Researcher: The binder covers a largely greasy surface formed by helices of the target, with isoleucines, valines, leucines and phenylalanines in reach and two arginines among them. The target is a DUF3703 domain-containing protein from Bdellovibrionota, and the binder is a 76-residue minibinder. Here are the two chains.

Target: MNSNKERVLKYYNQELEEAKAAYQVMAWEKCFFHLERAHILGQRFIIPHTVTHIRMFRVGLHRKDFKEIVGQLFRIVTGVIGSAIGVLPYGNTGGSNVNPFKRMELPEDFKKLLK

Starting binder: SMIEILYKDLLILLAEIRRLIRYFKKLNKKAGNNRTISDIIDGLKFSYKQIQIQVKIVEKLMAIEAEEEEEEEEEQ

The two are predicted to dock like this:
């Protein structure tokens, strides 16, 4: 695969590390923000996609957000299918409040990276 | 490696789902076997089983990688 894949995964890992840092200090909103960015970057890759949803589930547990818990569990159970068949909603942040198939406007800093 | 991260995350997830099942069972006992809470427990049990399948798949993939690495070392 070309260097663009490697660049995307580098940024994915950076967002995941920022989410981890926020998680450790119980900054749940900041943690979820970085997980949303990680979802946009990693949803085309089966393994990063699943990891991101598991981490979102974990945040949902801490926030006692039942809608988030149920939504993320559904996505973990079914999410591999979406990545495997290429039904990937470009720009989707992955939160339970977002339709899992909805295409969304990319953040400005990701537009050049993901064109 | 990302597959090892996924494996560890899946194991933690199974433990988290088990804790949720225990929590809702206690809640349902206090509520007198509420139908909605029972449905939540059933959904969690179903999800637990589906995620166990994912764990088995990941374990097979990790075992294949380890076997291939061992064969490459023996050839060198």
């Amino acid at each position: 695969m070309n260097s663009n894949k490697e660049r995307v995964l580098k940024y994915y890992n950076q967002e995941l590390e920022e989410a981890k840092a926020a998680y450790q200090v119980m900054a749940w909103e900041k943690c979820f923000f970085h997980l949303e960015r990680a979802h946009i970057l990693g949803q085309r890759f089966i393994i990063p996609h699943t990891v991101t949803h598991i981490r979102m589930f974990r945040v949902g547990l801490h926030r006692k957000d039942f809608k988030e818990i149920v939504g993320q569990l559904f996505r973990i159970v079914t999410g591999v299918i979406g990545s495997a068949i290429g039904v990937l909603p470009y720009g989707n942040t992955g939160g339970s409040n977002v339709n899992p198939f909805k295409r969304m406007e990319l953040p400005e800093d990701f537009k050049k990276l993901l064109k | 490696s990302m597959i090892e991260i996924l494996y560890k995350d899946l194991l933690i997830l199974l433990a988290e789902i088990r804790r949720l099942i225990r929590y809702f069972k206690k809640l349902n006992k206090k509520a007198g076997n509420n139908r909605t809470i029972s449905d939540i427990i059933d959904g969690l049990k179903f999800s637990y089983k589906q995620i166990q399948i994912q764990v088995k798949i990941v374990e097979k993939l990790m075992a294949i990688e380890a076997e291939e690495e061992e064969e490459e070392e023996e050839e060198q």

How does the starting binder sit on that surface, and how firm is the evidence?

Modeller: Every structure here is a prediction, and so is every verdict on binding; nothing has been measured. In the model, two binder helices do the work. Helix 1 runs M2, I3, I5, L6, L10, L13, I17 and L20 along the target's greasy residues, from I47 to L73. Its acids D9 and E16 pair with the target's arginines, D9 with R55 and R58, E16 with R58. Helix 2 adds I40, S47, Q50, I51 and Q54, which meet the target between F66 and V77. This starting binder is the first incumbent.

Researcher: The first candidate carries Q54S, near the end of the binder's helix 2. What happens?

Modeller: It is expected to be a much weaker binder, so the incumbent stays. In the incumbent, the Q54 side chain hydrogen-bonds to the backbone of the target's I76. S54 loses that bond and has only a faint contact with the target's I81. The likely reason is length: serine is much shorter than glutamine and probably can't reach the same partner.

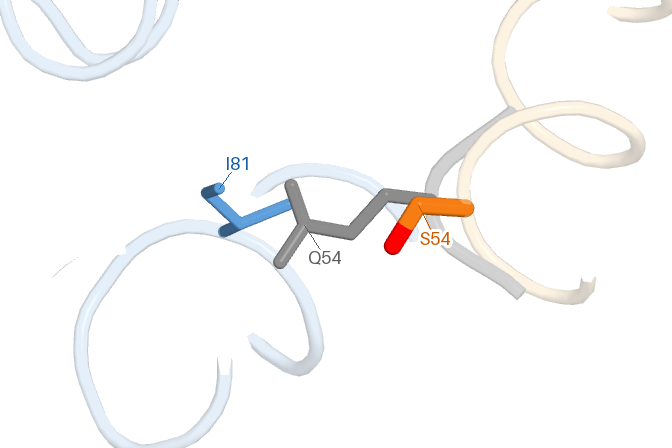
Close-up of Q54S, with the old side chain in gray, the new one in orange and the target's I81 in blue, the old binder being laid onto the new pose. In every panel, a dashed line is a polar contact in that particular model; the text goes by what most predictions agree on, which may be fewer bonds.

Researcher: Next is S47A, also on helix 2. Does it matter?

Modeller: Predicted affinity is essentially unchanged, and the incumbent is kept. S47 rests against the target's L73, and A47 does the same. The two side chains are similar in size, so the serine's hydroxyl seems to contribute little here.

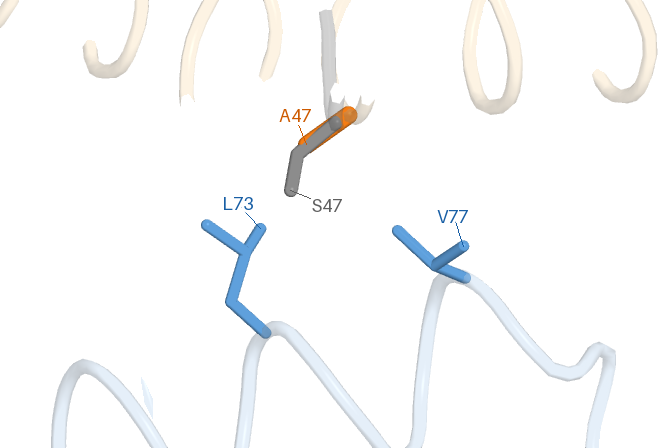
Close-up of S47A with the target's L73 and V77.

Researcher: The next candidate has L10Q, in the middle of helix 1. What does a polar side chain do there?

Modeller: It is expected to be a stronger binder, and it becomes the incumbent. The contacts alone don't explain the gain: L10 packs against the target's I54, while Q10 only grazes it. One possible reading is that position 10 lies towards the edge of the interface, where a polar side chain is more at ease near water than a leucine is.

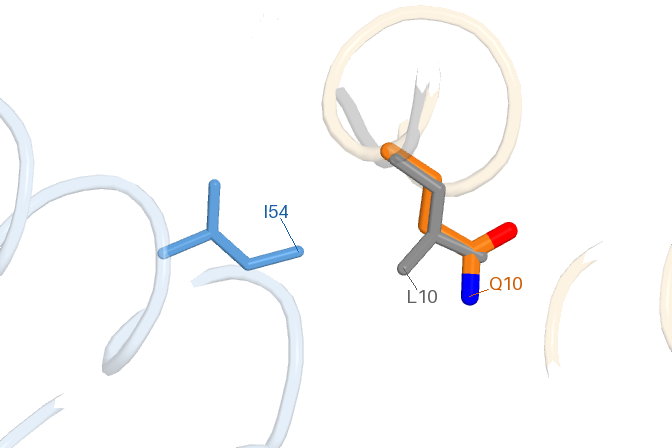
Close-up of L10Q with the target's I54.

Researcher: S47A comes up again, this time on the incumbent with Q10. Does the new background change the answer?

Modeller: No, binding is again predicted to hold level, and the incumbent stays. A47 keeps the contact with the target's L73. Elsewhere, the binder's I40 no longer touches the target's F66, at no visible cost. Two backgrounds now suggest that the hydroxyl at position 47 is dispensable.

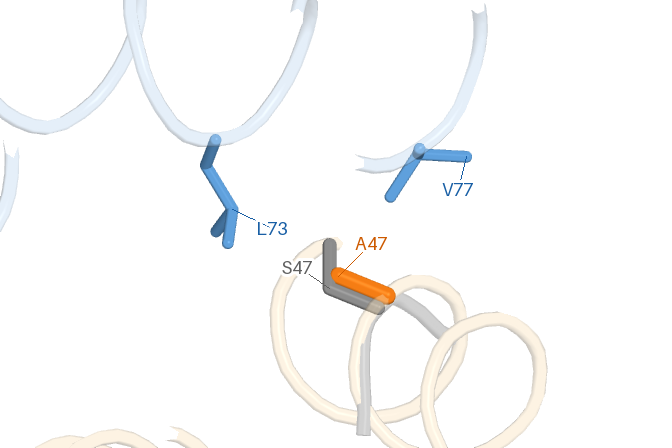
Close-up of S47A with the target's L73 and V77, in the second background.

Researcher: The following candidate carries L6Q, on the first half of helix 1. How does it fare?

Modeller: The mutation is predicted to diminish binding severely, so it isn't carried forward. Q6 still lies against the same target residues as L6 did: I47, T50 and V51. The binder's M2 gains a contact with V51, while I40 loses F66. With the local contacts intact, the likelier problem is polarity, since glutamine's amide is poorly suited to a mostly greasy pocket.

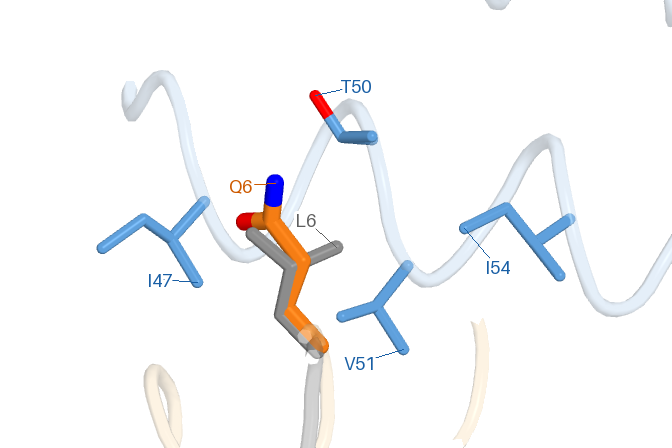
Close-up of L6Q with the target's I47, T50, V51 and I54.

Researcher: Now L44F, on helix 2. What does the aromatic ring do?

Modeller: Predicted affinity is higher, and this candidate becomes the incumbent. L44 has only a marginal contact with the target's L73. F44 packs against F66, I69 and L73 of the target. The larger side chain probably fills space that leucine leaves open, and it brings a ring close to another aromatic residue, F66.

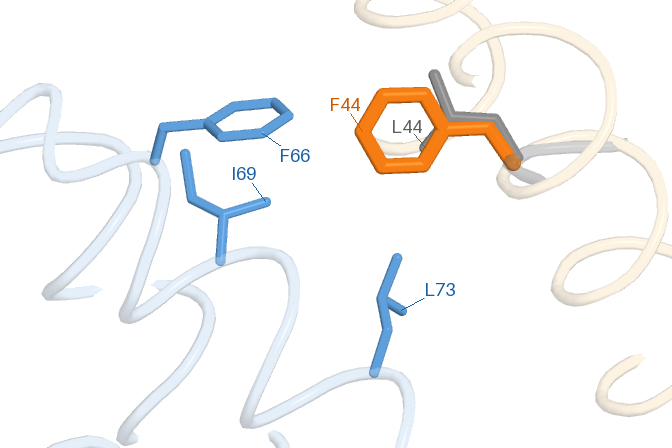
Close-up of L44F with the target's F66, I69 and L73.

Researcher: The next mutation is I3T, close to the start of helix 1. Is the isoleucine needed?

Modeller: Apparently not: the candidate is expected to bind about as well as the incumbent, which is retained. T3 keeps the contact that I3 makes with the target's I47, and the binder's M2 picks up V51. Threonine is smaller and more polar, but its methyl group can still offer a greasy contact, which may be enough here.

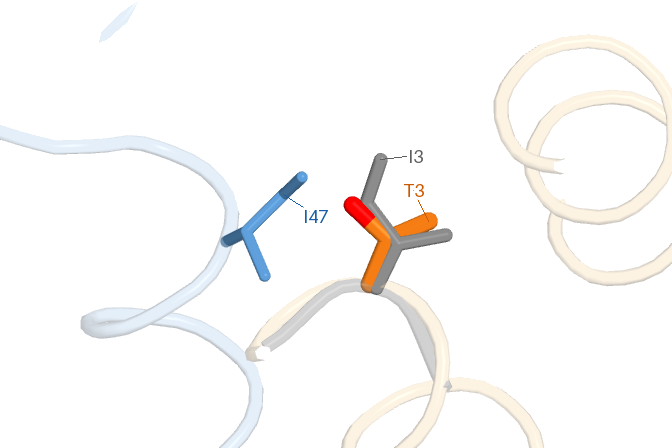
Close-up of I3T with the target's I47.

Researcher: L20F puts a phenylalanine further along helix 1. Does it help?

Modeller: It is expected to be a weaker binder, and the incumbent stands. L20 packs on the target's F57 and L61. F20 keeps L61 and gains I69, but gives up F57. Two contacts from helix 2 also vanish, I40 with F66 and S47 with L73. The bulkier ring may not fit here without disturbing its neighbors.

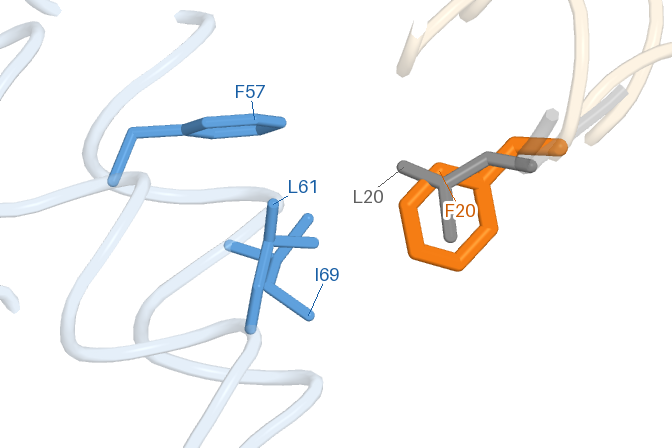
Close-up of L20F with the target's F57, L61 and I69.

Researcher: The next candidate replaces an acid on helix 1, with D9L. What is the effect?

Modeller: Binding is predicted to drop sharply, and the mutation is dropped with it. In the incumbent, D9 packs on the target's I54 and R55 and forms salt bridges with R55 and R58. With L9, the prediction doesn't settle on a trustworthy placement, so there are no new contacts to read. Leucine has no charge to offer the two arginines, which is the simplest explanation.

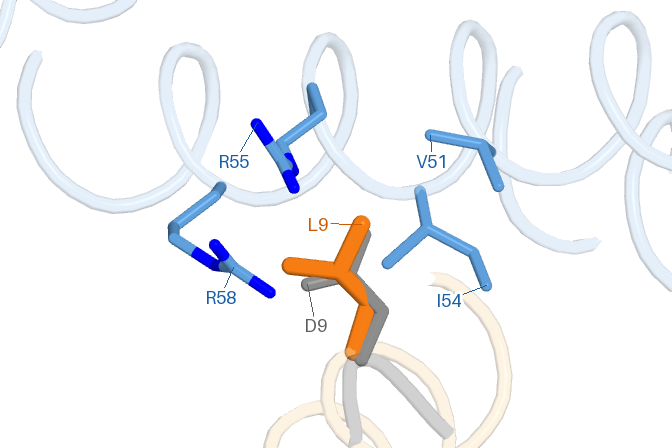
Close-up of D9L with the target's V51, I54, R55 and R58, the variant being laid onto the earlier design's pose.

Researcher: E16D, also on helix 1, keeps the charge but shortens the side chain. What follows?

Modeller: No real change in predicted affinity, so the incumbent remains. D16 still packs on the target's F57 and L61, as E16 does, but its salt bridge with R58 is gone, probably because aspartate is shorter. The contact between the binder's S47 and the target's L73 also disappears. In this model, the salt bridge at position 16 doesn't seem to be essential.

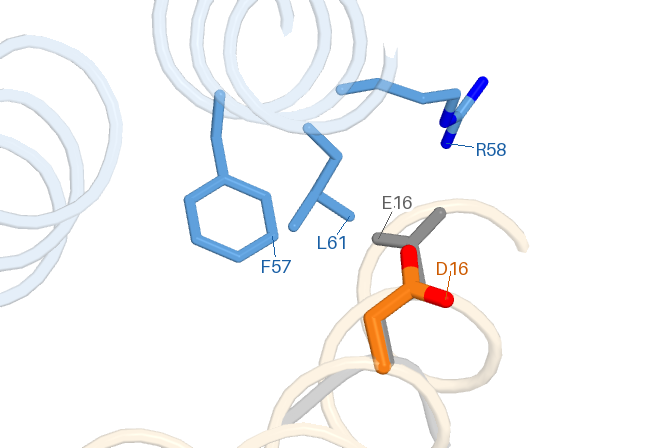
Close-up of E16D with the target's F57, R58 and L61.

Researcher: Back to position 9, with D9P. How does proline behave?

Modeller: This candidate is expected to be a far weaker binder, and the incumbent is unchanged. Again the model gives no dependable placement, so D9's contacts with I54, R55 and R58 of the target have no counterpart to compare. Proline removes the negative charge and also tends to break helices; this result can't separate the two effects.

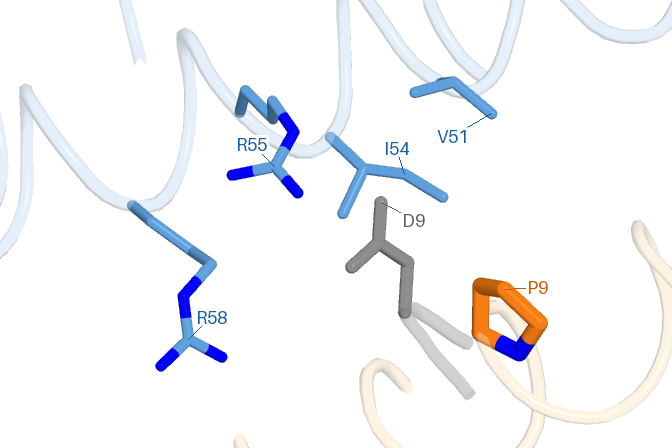
Close-up of D9P with the target's V51, I54, R55 and R58.

Researcher: F44I returns position 44 to a branched aliphatic side chain. Does isoleucine do the ring's job?

Modeller: It is predicted to diminish binding, so F44 stays in the incumbent. I44 holds on to the target's L73 but loses F66 and I69. The binder's Y23 now reaches F66, while D9 no longer packs on R55 and L20 lets go of both F57 and L61. Isoleucine is smaller than phenylalanine and has no ring, so it probably covers less of this patch.

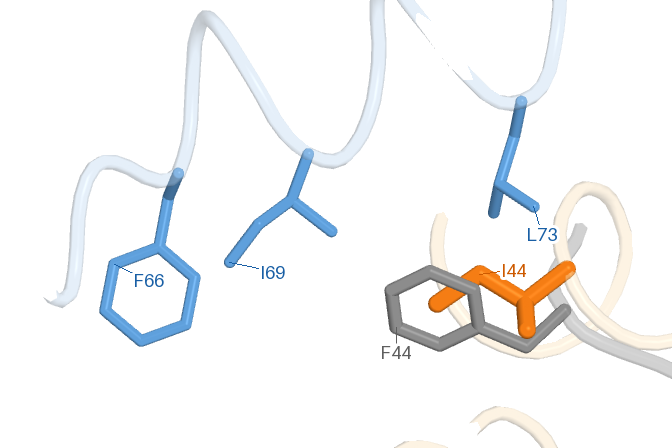
Close-up of F44I with the target's F66, I69 and L73.

Researcher: Position 6 is next, with L6P. What does the model say?

Modeller: Predicted affinity is much lower, and the incumbent holds. L6 packs on the target's I47, T50 and V51; for P6 the model finds no placement it can stand behind. Proline is a poor fit inside a helix, so damage to helix 1 is a reasonable suspicion.

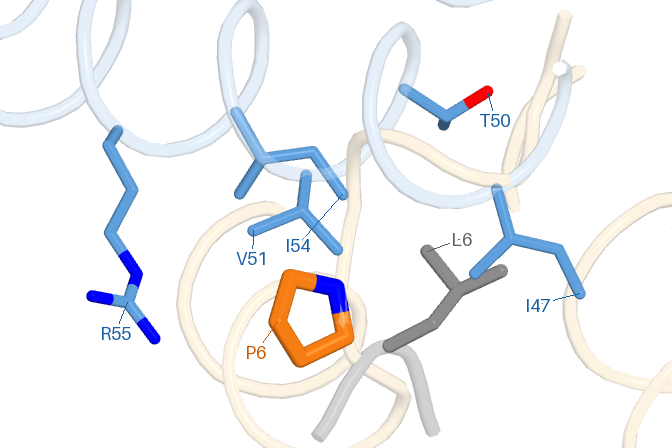
Close-up of L6P with the target's I47, T50, V51, I54 and R55, the variant being laid onto the earlier design's pose.

Researcher: I5V trims a side chain on helix 1 by one carbon. Is that noticeable?

Modeller: Hardly: the candidate is expected to match the incumbent, which stays. I5 and V5 both pack on the target's V51. The two side chains are alike in shape and greasiness, so an even result is unsurprising.

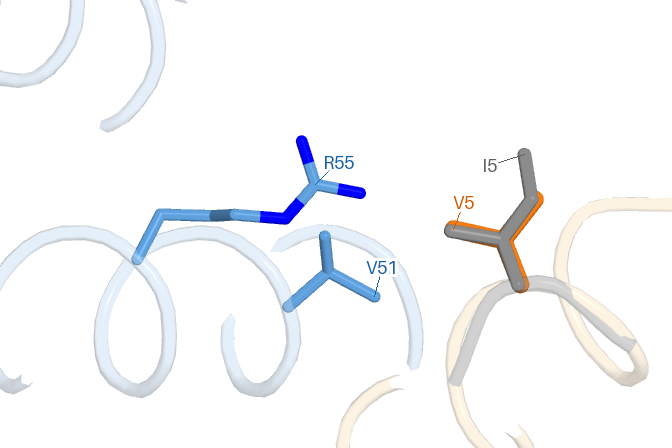
Close-up of I5V with the target's V51 and R55.

Researcher: L13M swaps one greasy side chain for a more flexible one, midway along helix 1. What changes?

Modeller: Nothing of note in predicted binding, and the incumbent is kept. M13 touches the same three target residues as L13: I54, F57 and I76. Methionine is similar in size and also nonpolar, which probably accounts for the tie.

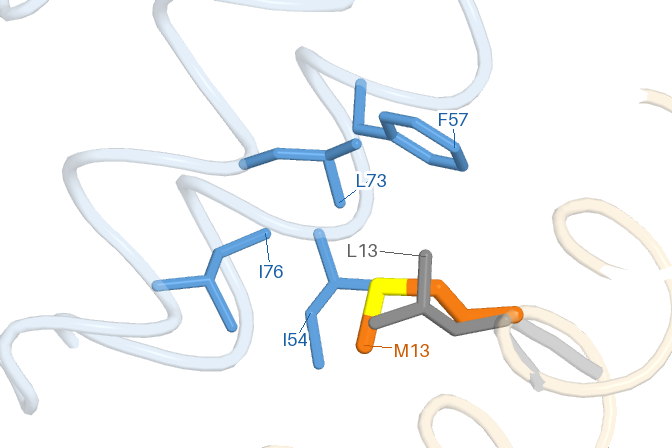
Close-up of L13M with the target's I54, F57, L73 and I76.

Researcher: F24Y adds a hydroxyl to a ring near the end of helix 1. Does it help or hurt?

Modeller: Neither, as far as the prediction shows, so the incumbent carries on. Y24 packs on the target's F66, just as F24 does. The binder's F44 loses its own contact with F66, but the overall verdict doesn't move. The aromatic ring is retained, and the added hydroxyl appears to be tolerated.

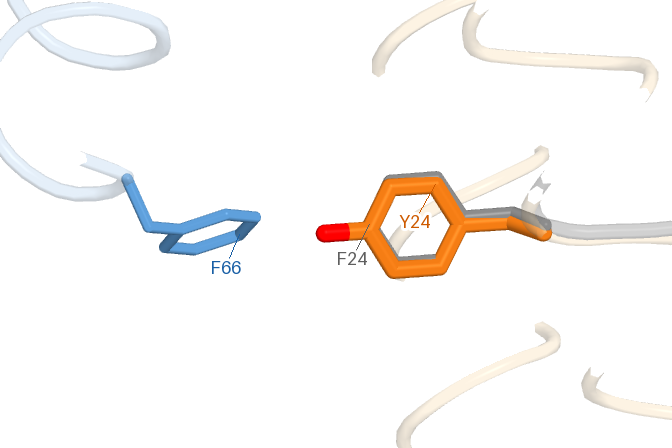
Close-up of F24Y with the target's F66.

Researcher: Position 9 once more, now with D9W. Can a large aromatic side chain work there?

Modeller: It is expected to be a much weaker binder, and D9 remains in the incumbent. The model offers no reliable placement for W9, whereas D9 packs on the target's I54 and R55 and bridges to R55 and R58. Leucine, proline and tryptophan differ widely in size and shape, but all three lack the acid's charge, and all three fail in the prediction.

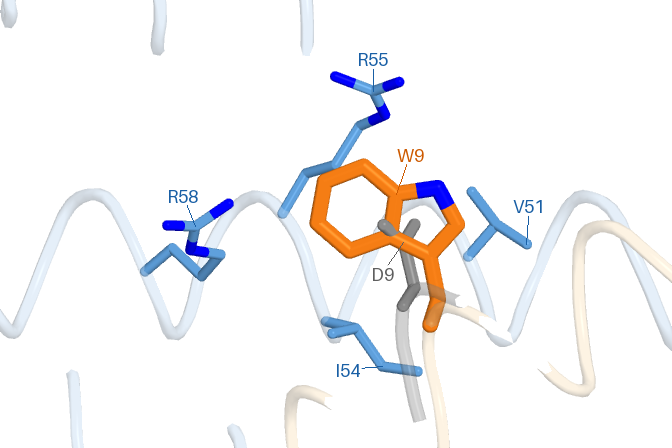
Close-up of D9W with the target's V51, I54, R55 and R58.

Researcher: L13I tests a branched side chain at position 13. How does it compare?

Modeller: It comes out level with the incumbent in predicted affinity, and the incumbent stays. I13 keeps the target's I54 and F57 but trades I76 for R58. Nearby, the binder's I12 gains R58, D9 loses its salt bridge with R58, and E16 loses F57. The position seems content with any of the mid-sized greasy side chains tried.

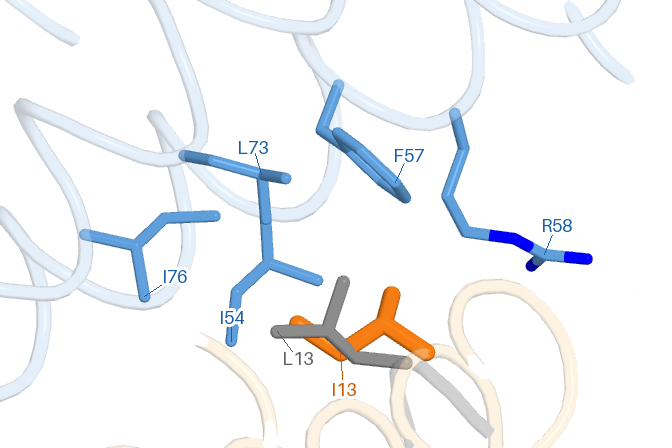
Close-up of L13I with the target's I54, F57, R58, L73 and I76.

Researcher: And L6V, a smaller greasy side chain at position 6?

Modeller: Predicted binding is about the same, so the incumbent is retained. V6 still packs on the target's I47, T50 and V51. M2 gains V51, and I3 loses I47. Valine is shorter than leucine but still nonpolar, which fits the contrast with glutamine at this position.

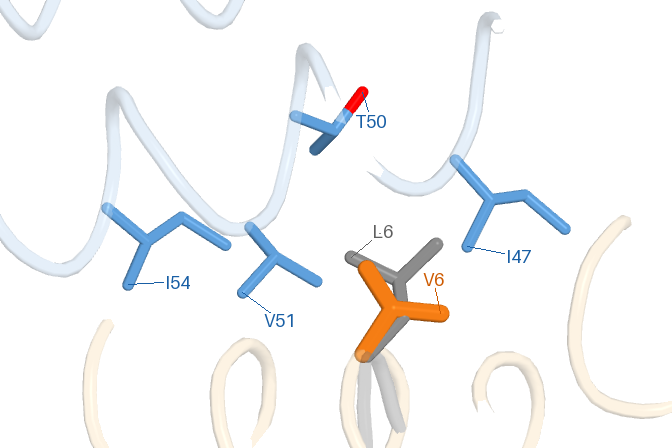
Close-up of L6V with the target's I47, T50, V51 and I54.

Researcher: Which design stands at the end?

Modeller: The incumbent with L10Q and L44F is the overall best. It is expected to be a far stronger binder than the start, and its modelled interface is a confident one. Each mutation is predicted to boost binding when it is added, L44F having been tested with Q10 already in place.

Final binder: SMIEILYKDQLILLAEIRRLIRYFKKLNKKAGNNRTISDIIDGFKFSYKQIQIQVKIVEKLMAIEAEEEEEEEEEQ

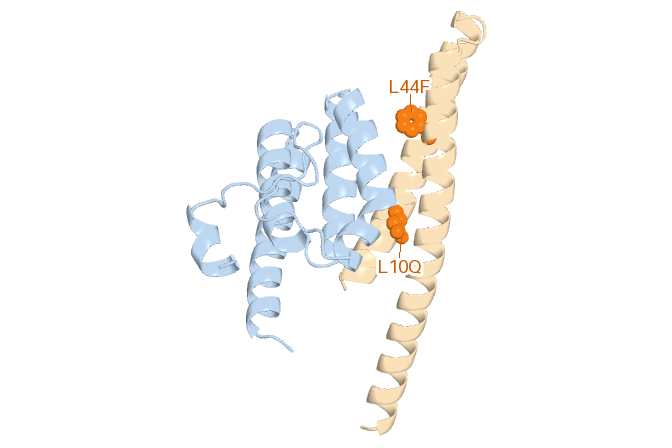
The whole final complex, with the target in pale blue, the binder in pale orange and the side chains that differ from the start as orange spheres.

Researcher: What, then, does this target want from a binder?

Modeller: The predictions favor a greasy face on helix 1, with an acid set into it. Position 6 wants a nonpolar side chain that suits a helix: leucine and valine do equally well, while glutamine and proline do badly. Position 13 accepts leucine, methionine or isoleucine. Position 9 should stay aspartate, facing the target's R55 and R58, since every uncharged replacement tried is predicted to be very costly. Glutamate is untested there.

Researcher: And helix 2?

Modeller: Position 44 favors phenylalanine, against the target's F66, I69 and L73; leucine and isoleucine are both predicted to be worse. Position 54 favors glutamine, whose side chain bonds to the backbone of I76, and serine is a poor substitute.

Researcher: Where is there freedom, and what should be avoided?

Modeller: Positions 3, 5, 16, 24 and 47 each tolerate the one conservative change tried. Position 10 favors glutamine over leucine, though the contacts don't show why. Avoid removing the acid at 9, putting a polar side chain or proline at 6, or assuming that a bigger ring always helps: phenylalanine is favored at 44 but not at 20.